Side-chain requirements for a nanobody against a NUDIX hydrolase

The site on this alphaproteobacterial NUDIX hydrolase posed a problem of mixed chemistry. Nonpolar side chains from a helix and a neighbouring strand lay among arginines, a lysine and several carboxylates, so a binder had to cover hydrophobic surface while accommodating charges of both signs.

Target sequence: MQQVLHKIWSHTIQPMLSRPRRLQVAALCYRQTQDGQTQHSQTPHSQKQDGQSQDGQSQDRPAGEREVLLITSRDTGRWVLPKGWPMAGKTSAESAAQEAWEEAGVRRGRFEDMPLGRYQYDKRLDNGTLEPLETLVYGLEVIEILDEFPEMHQRTRRWMPAKEAAGLVDEPQLRDLLSRF

Starting nanobody sequence: QVQLQESGGGLVQAGGSLRLSCAASGRTSGIIAMGWFRQAPGKEREFVAAVQSVGDTTYYADSVKGRFTISRDNAKNTVFLQMNSLKPEDTAVYYCAGSNRIDPDLSPDIVDYWGKGTQVTVSS

Computed backbone of the complex, before any changes:
Amino acid sequence: MQQVLHKIWSHTIQPMLSRPRRLQVAALCYRQTQDGQTQHSQTPHSQKQDGQSQDGQSQDRPAGEREVLLITSRDTGRWVLPKGWPMAGKTSAESAAQEAWEEAGVRRGRFEDMPLGRYQYDKRLDNGTLEPLETLVYGLEVIEILDEFPEMHQRTRRWMPAKEAAGLVDEPQLRDLLSRF
Amino acid sequence: QVQLQESGGGLVQAGGSLRLSCAASGRTSGIIAMGWFRQAPGKEREFVAAVQSVGDTTYYADSVKGRFTISRDNAKNTVFLQMNSLKPEDTAVYYCAGSNRIDPDLSPDIVDYWGKGTQVTVSS
């Protein structure tokens, strides 16, 4: 009898009492902004008389400030990262790679060695209750992205500076992560 | 800071079998592809087999198809190479390879981490 009660506690009750947030994985897809469109504001003609031409020139900054890729949520149309549930037989990074392909069309890229951070979100379910989620964010430098990809008809994609992306996403911890990216 | 450790190499007669394993340790959270390359004396390092995460795809060099099988234990960050029907021309140092890169073209240029290698010698 004690062994049966212990098994019920260990496999049923105890996990429920110590339940963590459900885990999702996301890819923060980024690129260096090396196209000429982001360089126009650095021309010599737009410099101040004294400081910009001599001291205050933004040419000292590295070219290619980073842009990030946001996609639209299928349910609400809000701006989100490519993300999903962990997949059987895959690590978290591998699951994020698959989502980056399926939802955003990333064909070639390079993952950062460690996750960039995490953020929490309480999802409203159809029955009105809240499901607590936590999303682990991986950095993915995009080398090649395709126009044809599995969810191309369900998602809008947009490249933008990370600070602009911070203003478009809803989650406070994700806003913070993007604003310092 | 990723370390790859091969094991299972050795001497075997032609027609025999060996099983190589490679365990990854350290900051492995970004690894999304693992595989094997080999280098015979006086030859360039050549691709043998790999597994990539996107699409759950395995790849094999033509010279080993049907004889070698790559498999993976994701819980332990370990990849295996089962080598059957071994031939003298399979004699080489076998290197485990790991990558943080999503790339459908598997070449040495995308490898981020190399093991130290394990010798496989197939006697005729």
């Amino acid at each position: 009898m004690q062994q049966v009660l212990h098994k019920i506690w260990s496999h049923t009750i105890q996990p429920m009492l110590s339940r963590p947030r459900r885990l999702q994985v996301a890819a923060l897809c980024y690129r260096q902004t090396q196209d000429g469109q982001t360089q126009h504001s650095q021309t010599p003609h737009s410099q101040k008389q004294d400081g910009q031409s001599q001291d205050g020139q933004s040419q000292d900054r590295p070219a290619g400030e980073r842009e990030v890729l946001l996609i639209t949520s299928r349910d609400t149309g809000r701006w989100v990262l490519p993300k999903g549930w962990p997949m059987a037989g895959k690590t978290s990074a591998e699951s994020a790679a698959q989502e980056a392909w399926e939802e955003a069309g990333v064909r070639r890229g390079r993952f950062e060695d460690m996750p960039l951070g995490r953020y929490q979100y309480d999802k409203r379910l159809d029955n009105g209750t809240l499901e607590p989620l936590e999303t682990l964010v991986y950095g993915l430098e995009v080398i090649e992205i395709l126009d044809e990809f599995p969810e191309m008809h369900q998602r809008t994609r947009r490249w933008m500076p990370a600070k602009e992306a911070a203003g478009l996403v809803d989650e406070p911890q994700l806003r913070d992560l993007l604003s310092r990216f | 800071q990723v370390q790859l450790q091969e094991s299972g190499g050795g001497l075997v007669q032609a027609g025999g079998s060996l099983r190589l394993s490679c365990a990854a340790s350290g900051r492995t959270s970004g690894i999304i592809a693992m595989g094997w390359f080999r280098q015979a004396p006086g030859k360039e390092r050549e691709f043998v087999a790999a597994v990539q995460s996107v699409g759950d795809t395995t790849y094999y060099a033509d010279s080993v198809k049907g004889r070698f099988t790559i498999s993976r234990d994701n819980a332990k960050n370990t990849v295996f190479l089962q080598m059957n029907s071994l031939k003298p021309e399979d004699t080489a140092v076998y290197y485990c390879a790991g990558s943080n890169r999503i790339d459908p073209d598997l070449s040495p240029d995308i490898v981020d981490y190399w093991g130290k290698g394990t010798q496989v010698t197939v006697s005729s």

All structures and outcomes came from computational prediction, and none was confirmed by experiment. Numbering is sequential along each chain rather than by an antibody scheme, and residues belong to the nanobody unless assigned to the target. In the starting model, the CDR2 loop lay against the target's helix, CDR3 followed the strand, and CDR1 touched both. Each candidate was made from the working design, the best obtained up to that point.

(1) Binding with Ile32 to Leu, Asp103 to Glu and Pro104 to Ala was predicted to worsen sharply. In CDR1, Ile32 had rested against target Ala93, Glu94 and Phe111. In CDR3, Asp103 had formed a salt bridge with target Arg108, while Pro104 lay against target Arg107 and Arg108. The candidate could not be placed reliably on the target, so the cause remained unresolved, and the starting design was retained.

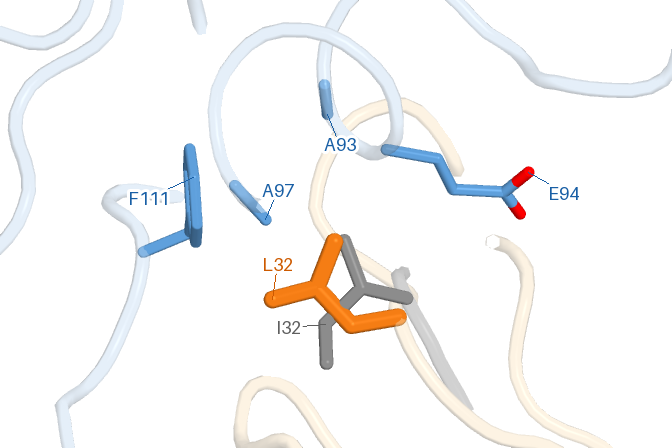
Ile32 to Leu, overlaid on the earlier pose near target Ala93, Glu94 and Phe111, with the old side chain gray, the new one orange and target residues blue. In every panel, a dashed line is a polar contact in that particular model; only those that persist from model to model count as bonds in the text.

(2) Relative to the working design, the candidate carrying Gly55 to Asn, Arg101 to Met and Pro108 to Glu was predicted to bind better. Asn55 in CDR2 kept the backbone hydrogen bond to target Gln98 and added one from its side chain. In CDR3, Arg101 had sat close to the like charge of target Arg110, whereas Met101 lay against that arginine and target Ile143, plausibly relieving repulsion. Position 108 made no consistent contact, and framework Asn74 newly touched target Gly89. All three mutations were carried forward, their separate contributions unknown.

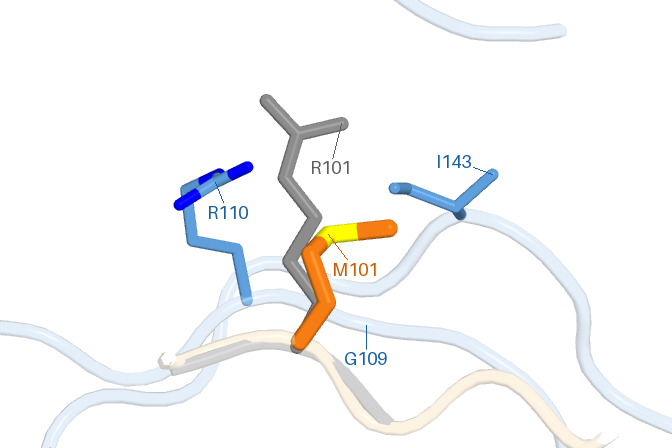
Arg101 to Met, with target Gly109, Arg110 and Ile143.

(3) Introducing Ile102 to Tyr was expected to lower binding greatly. This CDR3 isoleucine had nestled among target Ala97, Arg108, Phe111 and Leu140. Tyrosine kept the backbone hydrogen bond with target Gly109 but lay against target Arg107 instead, while Ile32 lost target Ala93 and Val54 lost target Trp101. The ring was probably too large for the space isoleucine had filled, and the mutation was dropped.

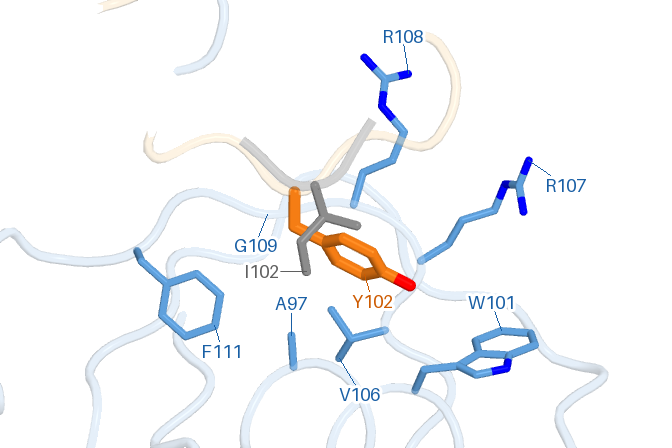
Ile102 to Tyr, with the earlier binder overlaid on the new pose near target Ala97, Arg107, Gly109 and Phe111.

(4) The mutation Ile32 to Val was modelled as roughly affinity-neutral. Although one carbon smaller, valine reached the same target residues, Ala93, Glu94 and Phe111, suggesting that the extra carbon of isoleucine contributed little. The working design remained as it was.

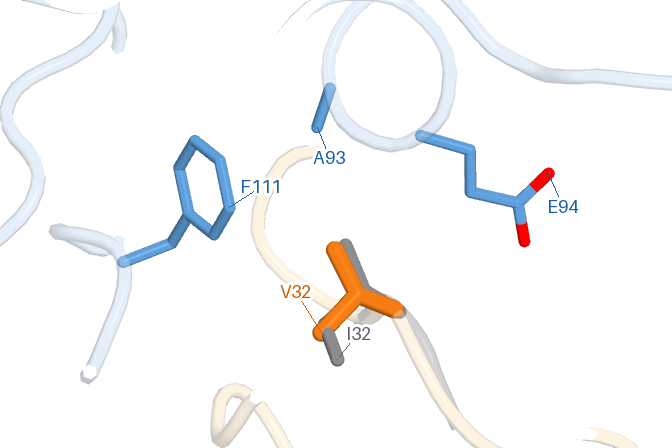
Ile32 to Val, with target Ala93, Glu94 and Phe111.

(5) Binding with Ser29 to Trp, Gly30 to Tyr and Met101 to Arg was computed to worsen. In CDR1, Trp29 exchanged a hydrogen bond to the backbone of target Asp113 for contact with target Pro115. Tyr30 bonded to the target backbone and spread over target Asp113, Met114, Pro115 and Tyr138. Arg101, however, again placed a positive charge beside target Arg110, which may have outweighed the added packing. None of the three was kept.

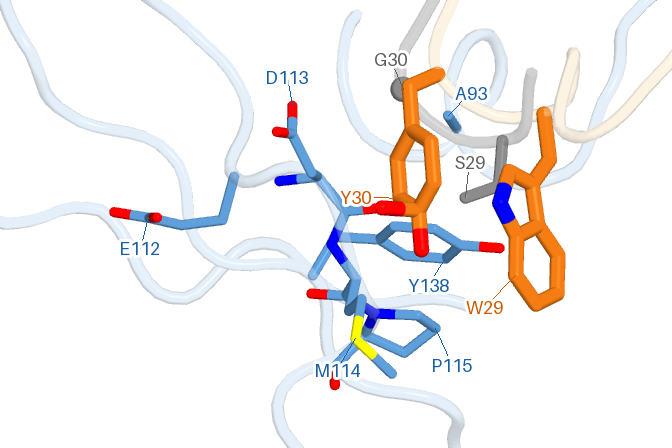
Ser29 to Trp and Gly30 to Tyr, with target Asp113, Met114, Pro115 and Tyr138.

(6) Relative to the working design, the combination of Ile32 to Leu, Ser53 to Ile and Val54 to Lys was predicted to bind far worse, and it was discarded. In CDR2, Ser53 had touched target Lys90 and Glu94, and Val54 had rested on target Ala97 and Trp101. No dependable model of the new complex emerged. Lysine may have suited that nonpolar patch poorly, but Leu32, shared with candidate 1, was also suspect.

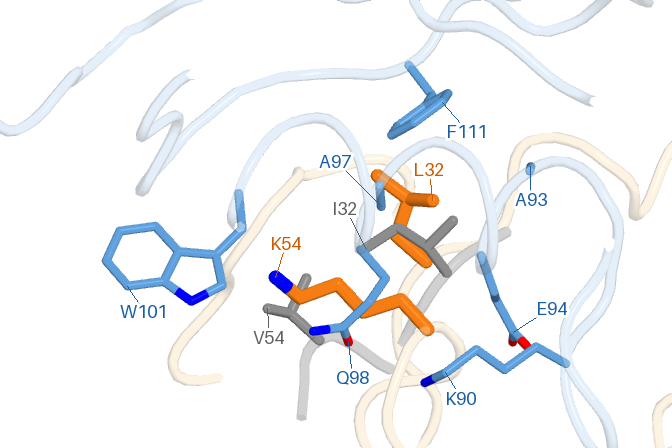
Val54 to Lys and Ile32 to Leu, overlaid on the earlier pose near target Ala93, Ala97, Trp101 and Phe111.

(7) Introducing Val54 to Tyr, Asn100 to Ser and Ile102 to His was expected to lower binding severely. Asn100 in CDR3 had hydrogen-bonded to target Phe111 and Asp113, while Val54 and Ile102 both met target Ala97. The new arrangement was too uncertain to interpret. Replacing two aliphatic side chains with more polar rings may have disrupted the packing, and the working design stood.

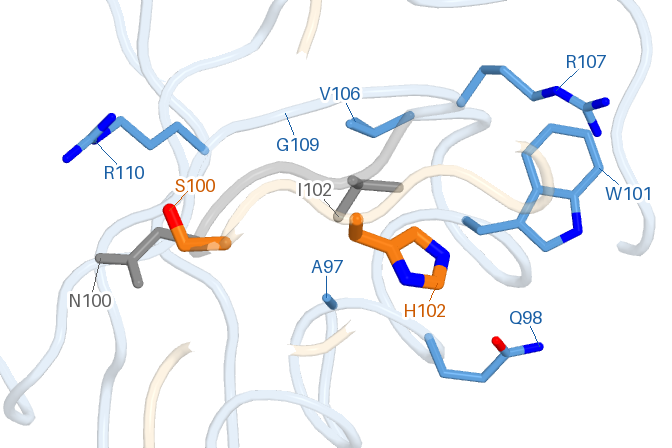
Ile102 to His and Asn100 to Ser, with target Ala97, Trp101, Gly109 and Arg110.

(8) Together, Ser29 to Asn, Gly30 to Leu and Ser53 to Val were modelled as strongly affinity-reducing, and they were not adopted. Asn29 lacked serine's hydrogen bond to the backbone of target Asp113, a residue on which Leu30 now rested. Asn100 also shifted a hydrogen bond from target Asp113 to target Arg110. Val53 preserved the contacts with target Lys90 and Glu94, which pointed tentatively to the CDR1 mutations as the cause.

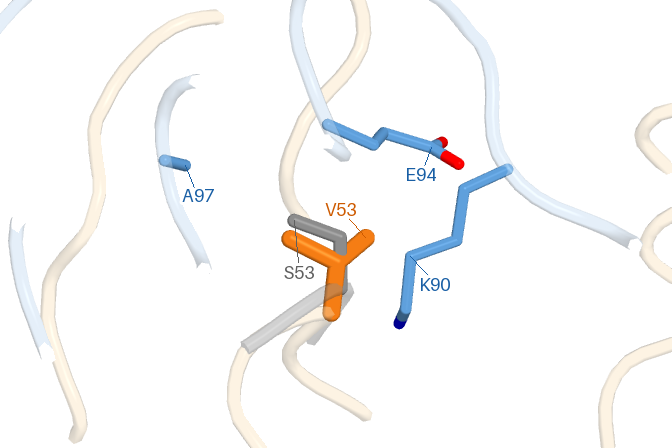
Ser53 to Val, with target Lys90, Glu94 and Ala97.

(9) Binding with Ile102 to Asn was predicted to worsen greatly. The backbone hydrogen bond with target Gly109 survived, but the packing against target Ala97, Arg108, Phe111 and Leu140 disappeared. Taken with the tyrosine result, this suggested that backbone pairing was insufficient without a nonpolar side chain of suitable size. Ile102 was retained.

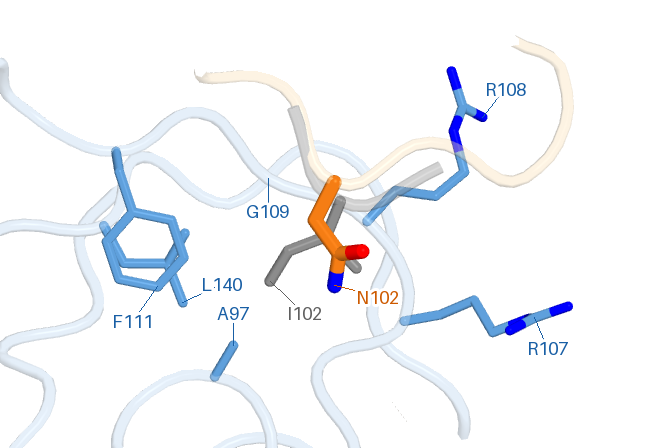
Ile102 to Asn, with target Ala97, Arg108, Gly109, Phe111 and Leu140.

(10) Relative to the working design, the candidate with Ile32 to Val, Asn100 to Leu and Leu106 to Phe was computed to bind better. Leu100 kept the backbone pairing with target Phe111 and traded asparagine's side-chain hydrogen bonds for packing against target Asp113. Val32 preserved its predecessor's contacts, and position 106 in CDR3 had no stable partner before or after. Elsewhere, Val54 gained target Gln98 and Ile102 lost target Leu140. Since Val32 alone had been neutral, Leu100 was a plausible but unproven source of the gain. All three entered the working design.

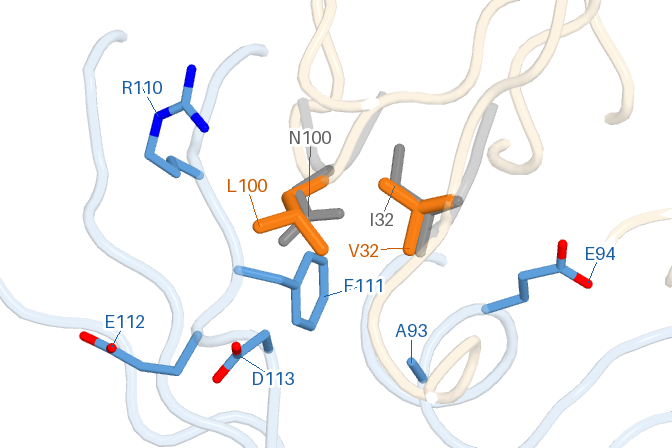
Asn100 to Leu and Ile32 to Val, with target Ala93, Glu94, Phe111 and Asp113.

(11) Introducing Asp56 to His was expected to lower binding sharply. The CDR2 aspartate had formed a salt bridge with target Lys90, whereas histidine found no lasting partner and the nanobody sat differently on the target. That one mutation did so much suggested that the charge pair helped to orient the binder. Asp56 stayed.

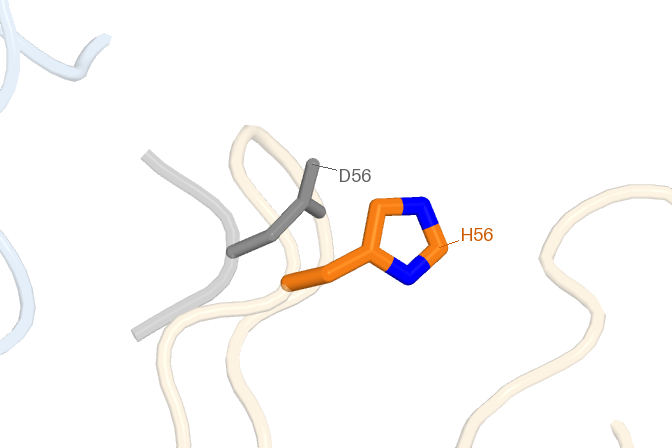
Asp56 to His, with the earlier binder overlaid on the new pose.

(12) The mutation Ile110 to Glu was modelled as affinity-reducing, and it was set aside. This CDR3 isoleucine had only grazed target Arg110, whereas glutamate formed a salt bridge with target Arg108. Asp103 moved its own bridge from that arginine to target Arg107, with which Pro104 lost contact. Although Ile102 regained target Leu140, the added charge apparently competed for a partner that was already engaged.

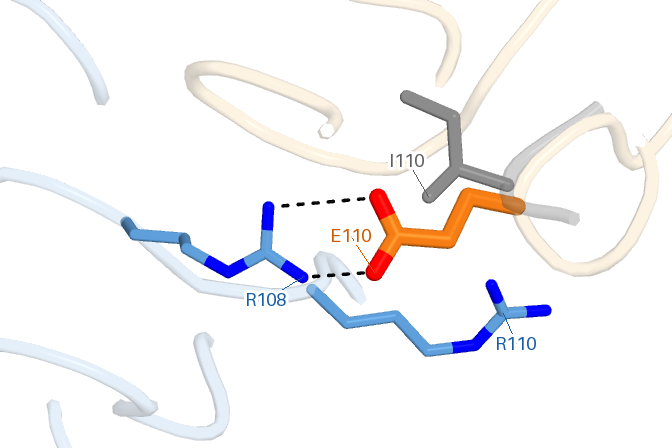
Ile110 to Glu, with target Arg108 and Arg110.

(13) Binding with Pro104 to Asp was predicted to hold at about the same level. Proline had lain against target Arg107 and Arg108, which aspartate only brushed. Either that packing mattered little or general attraction to the arginines compensated for its loss. The working design kept proline.

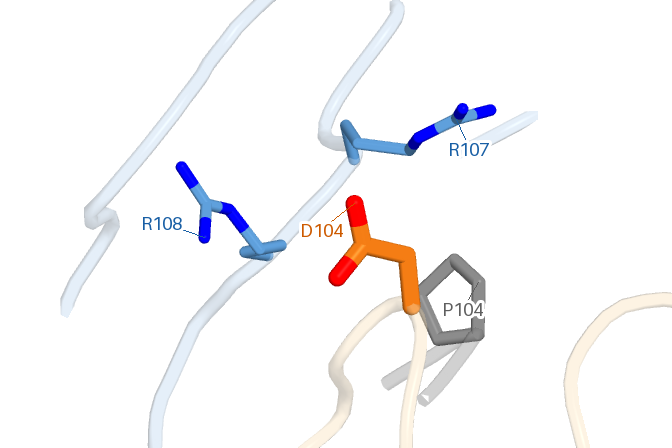
Pro104 to Asp, with target Arg107 and Arg108.

(14) Relative to the working design, the set of Gly30 to Ser, Val54 to Thr and Asp56 to Thr was computed to bind far worse, and it was rejected. Ser30 bonded to the backbone of target Glu112 and Asp113, but Ser29 lost its own bond there. Thr54 gave up valine's packing on the helix, Thr56 could not replace the salt bridge with target Lys90, and Asn55 lost its bonds to target Gln98. This broad loosening of CDR2 was the likeliest explanation.

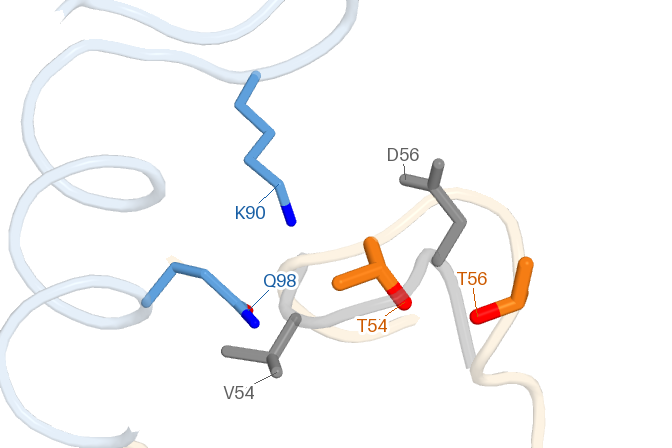
Val54 to Thr and Asp56 to Thr, with the earlier binder overlaid on the new pose near target Lys90 and Gln98.

(15) Introducing Asp56 to Gly, Leu100 to Phe and Tyr113 to Phe was expected to lower binding greatly. Leu100 had contacted target Phe111 and Asp113, while Tyr113 in CDR3 scarcely reached the latter. The candidate had no trustworthy placement. Removing the charge partner of target Lys90 could have sufficed, as candidate 11 suggested, although the phenylalanines were not tested separately. The working design was unchanged.

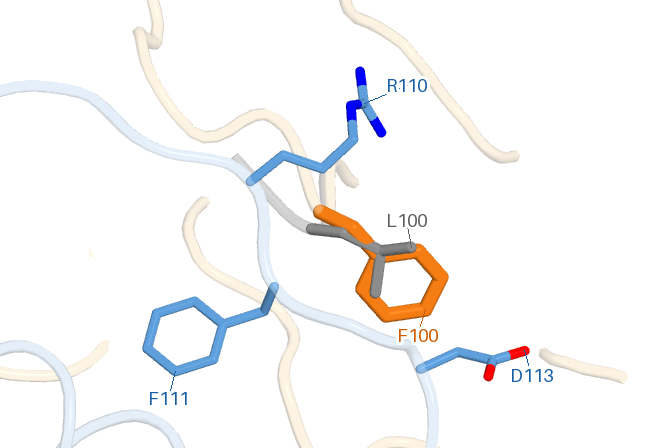
Leu100 to Phe, overlaid on the earlier pose near target Arg110, Phe111 and Asp113.

(16) The mutation Asp103 to Ser was modelled as affinity-enhancing, and it was adopted. Serine replaced the salt bridge and packing at target Arg108 with a hydrogen bond, while Ile102 left target Ala97 and settled against target Arg108 and Gly109. Asp105 still paired with that arginine, so a second carboxylate may have been redundant, and a small neutral residue would be cheaper to strip of water.

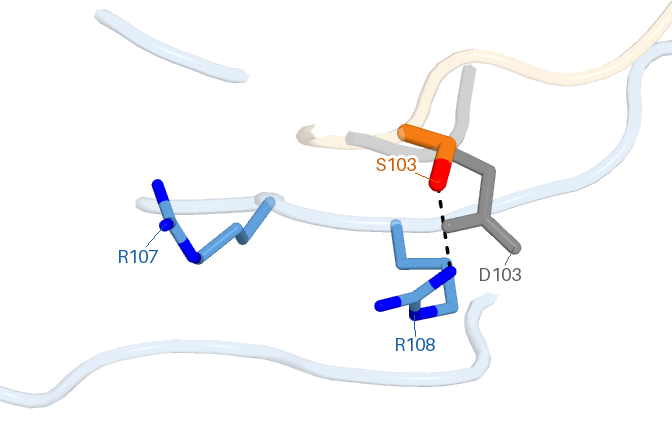
Asp103 to Ser, with target Arg107 and Arg108.

Candidate 16 was the best design overall and was predicted to bind far better than the start, with a confidently modelled interface. It carried Ile32 to Val, Gly55 to Asn, Asn100 to Leu, Arg101 to Met, Asp103 to Ser, Leu106 to Phe and Pro108 to Glu.

Final nanobody sequence: QVQLQESGGGLVQAGGSLRLSCAASGRTSGIVAMGWFRQAPGKEREFVAAVQSVNDTTYYADSVKGRFTISRDNAKNTVFLQMNSLKPEDTAVYYCAGSLMISPDFSEDIVDYWGKGTQVTVSS

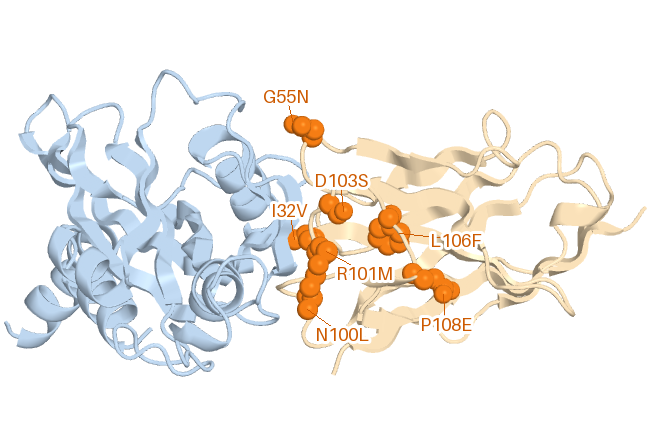
The whole final complex, with the target pale blue, the nanobody pale orange and side chains that differ from the start as orange spheres.

The predictions most clearly favored two anchors, each supported by single mutations: an aliphatic Ile102 between the target's helix and strand, and an acidic Asp56 opposite target Lys90. Backbone pairing from positions 100 and 102 aligned CDR3 with the strand. Against the helix, position 32 accepted Ile or Val. Evidence from combined mutations also favored nonpolar Val54, hydrogen-bonding Asn55, hydrophobic Leu100 and Met101, and small residues at 29, 30 and 53. Near target Arg108, a small hydrogen-bonding serine was preferred to aspartate at 103. Salt bridges from Arg72, Asp105 and Asp112 to target Glu94, Arg108 and Arg110, respectively, appeared in both the starting and final models but were never tested.

The predictions disfavored aromatic or polar residues at 102, loss of the acid at 56, an extra acid at 110 and, less certainly, leucine at 32 or positive charge at 54 and 101. Additional contacts or salt bridges did not by themselves improve predicted binding, which was best when compact nonpolar packing was combined with a few well-placed charges.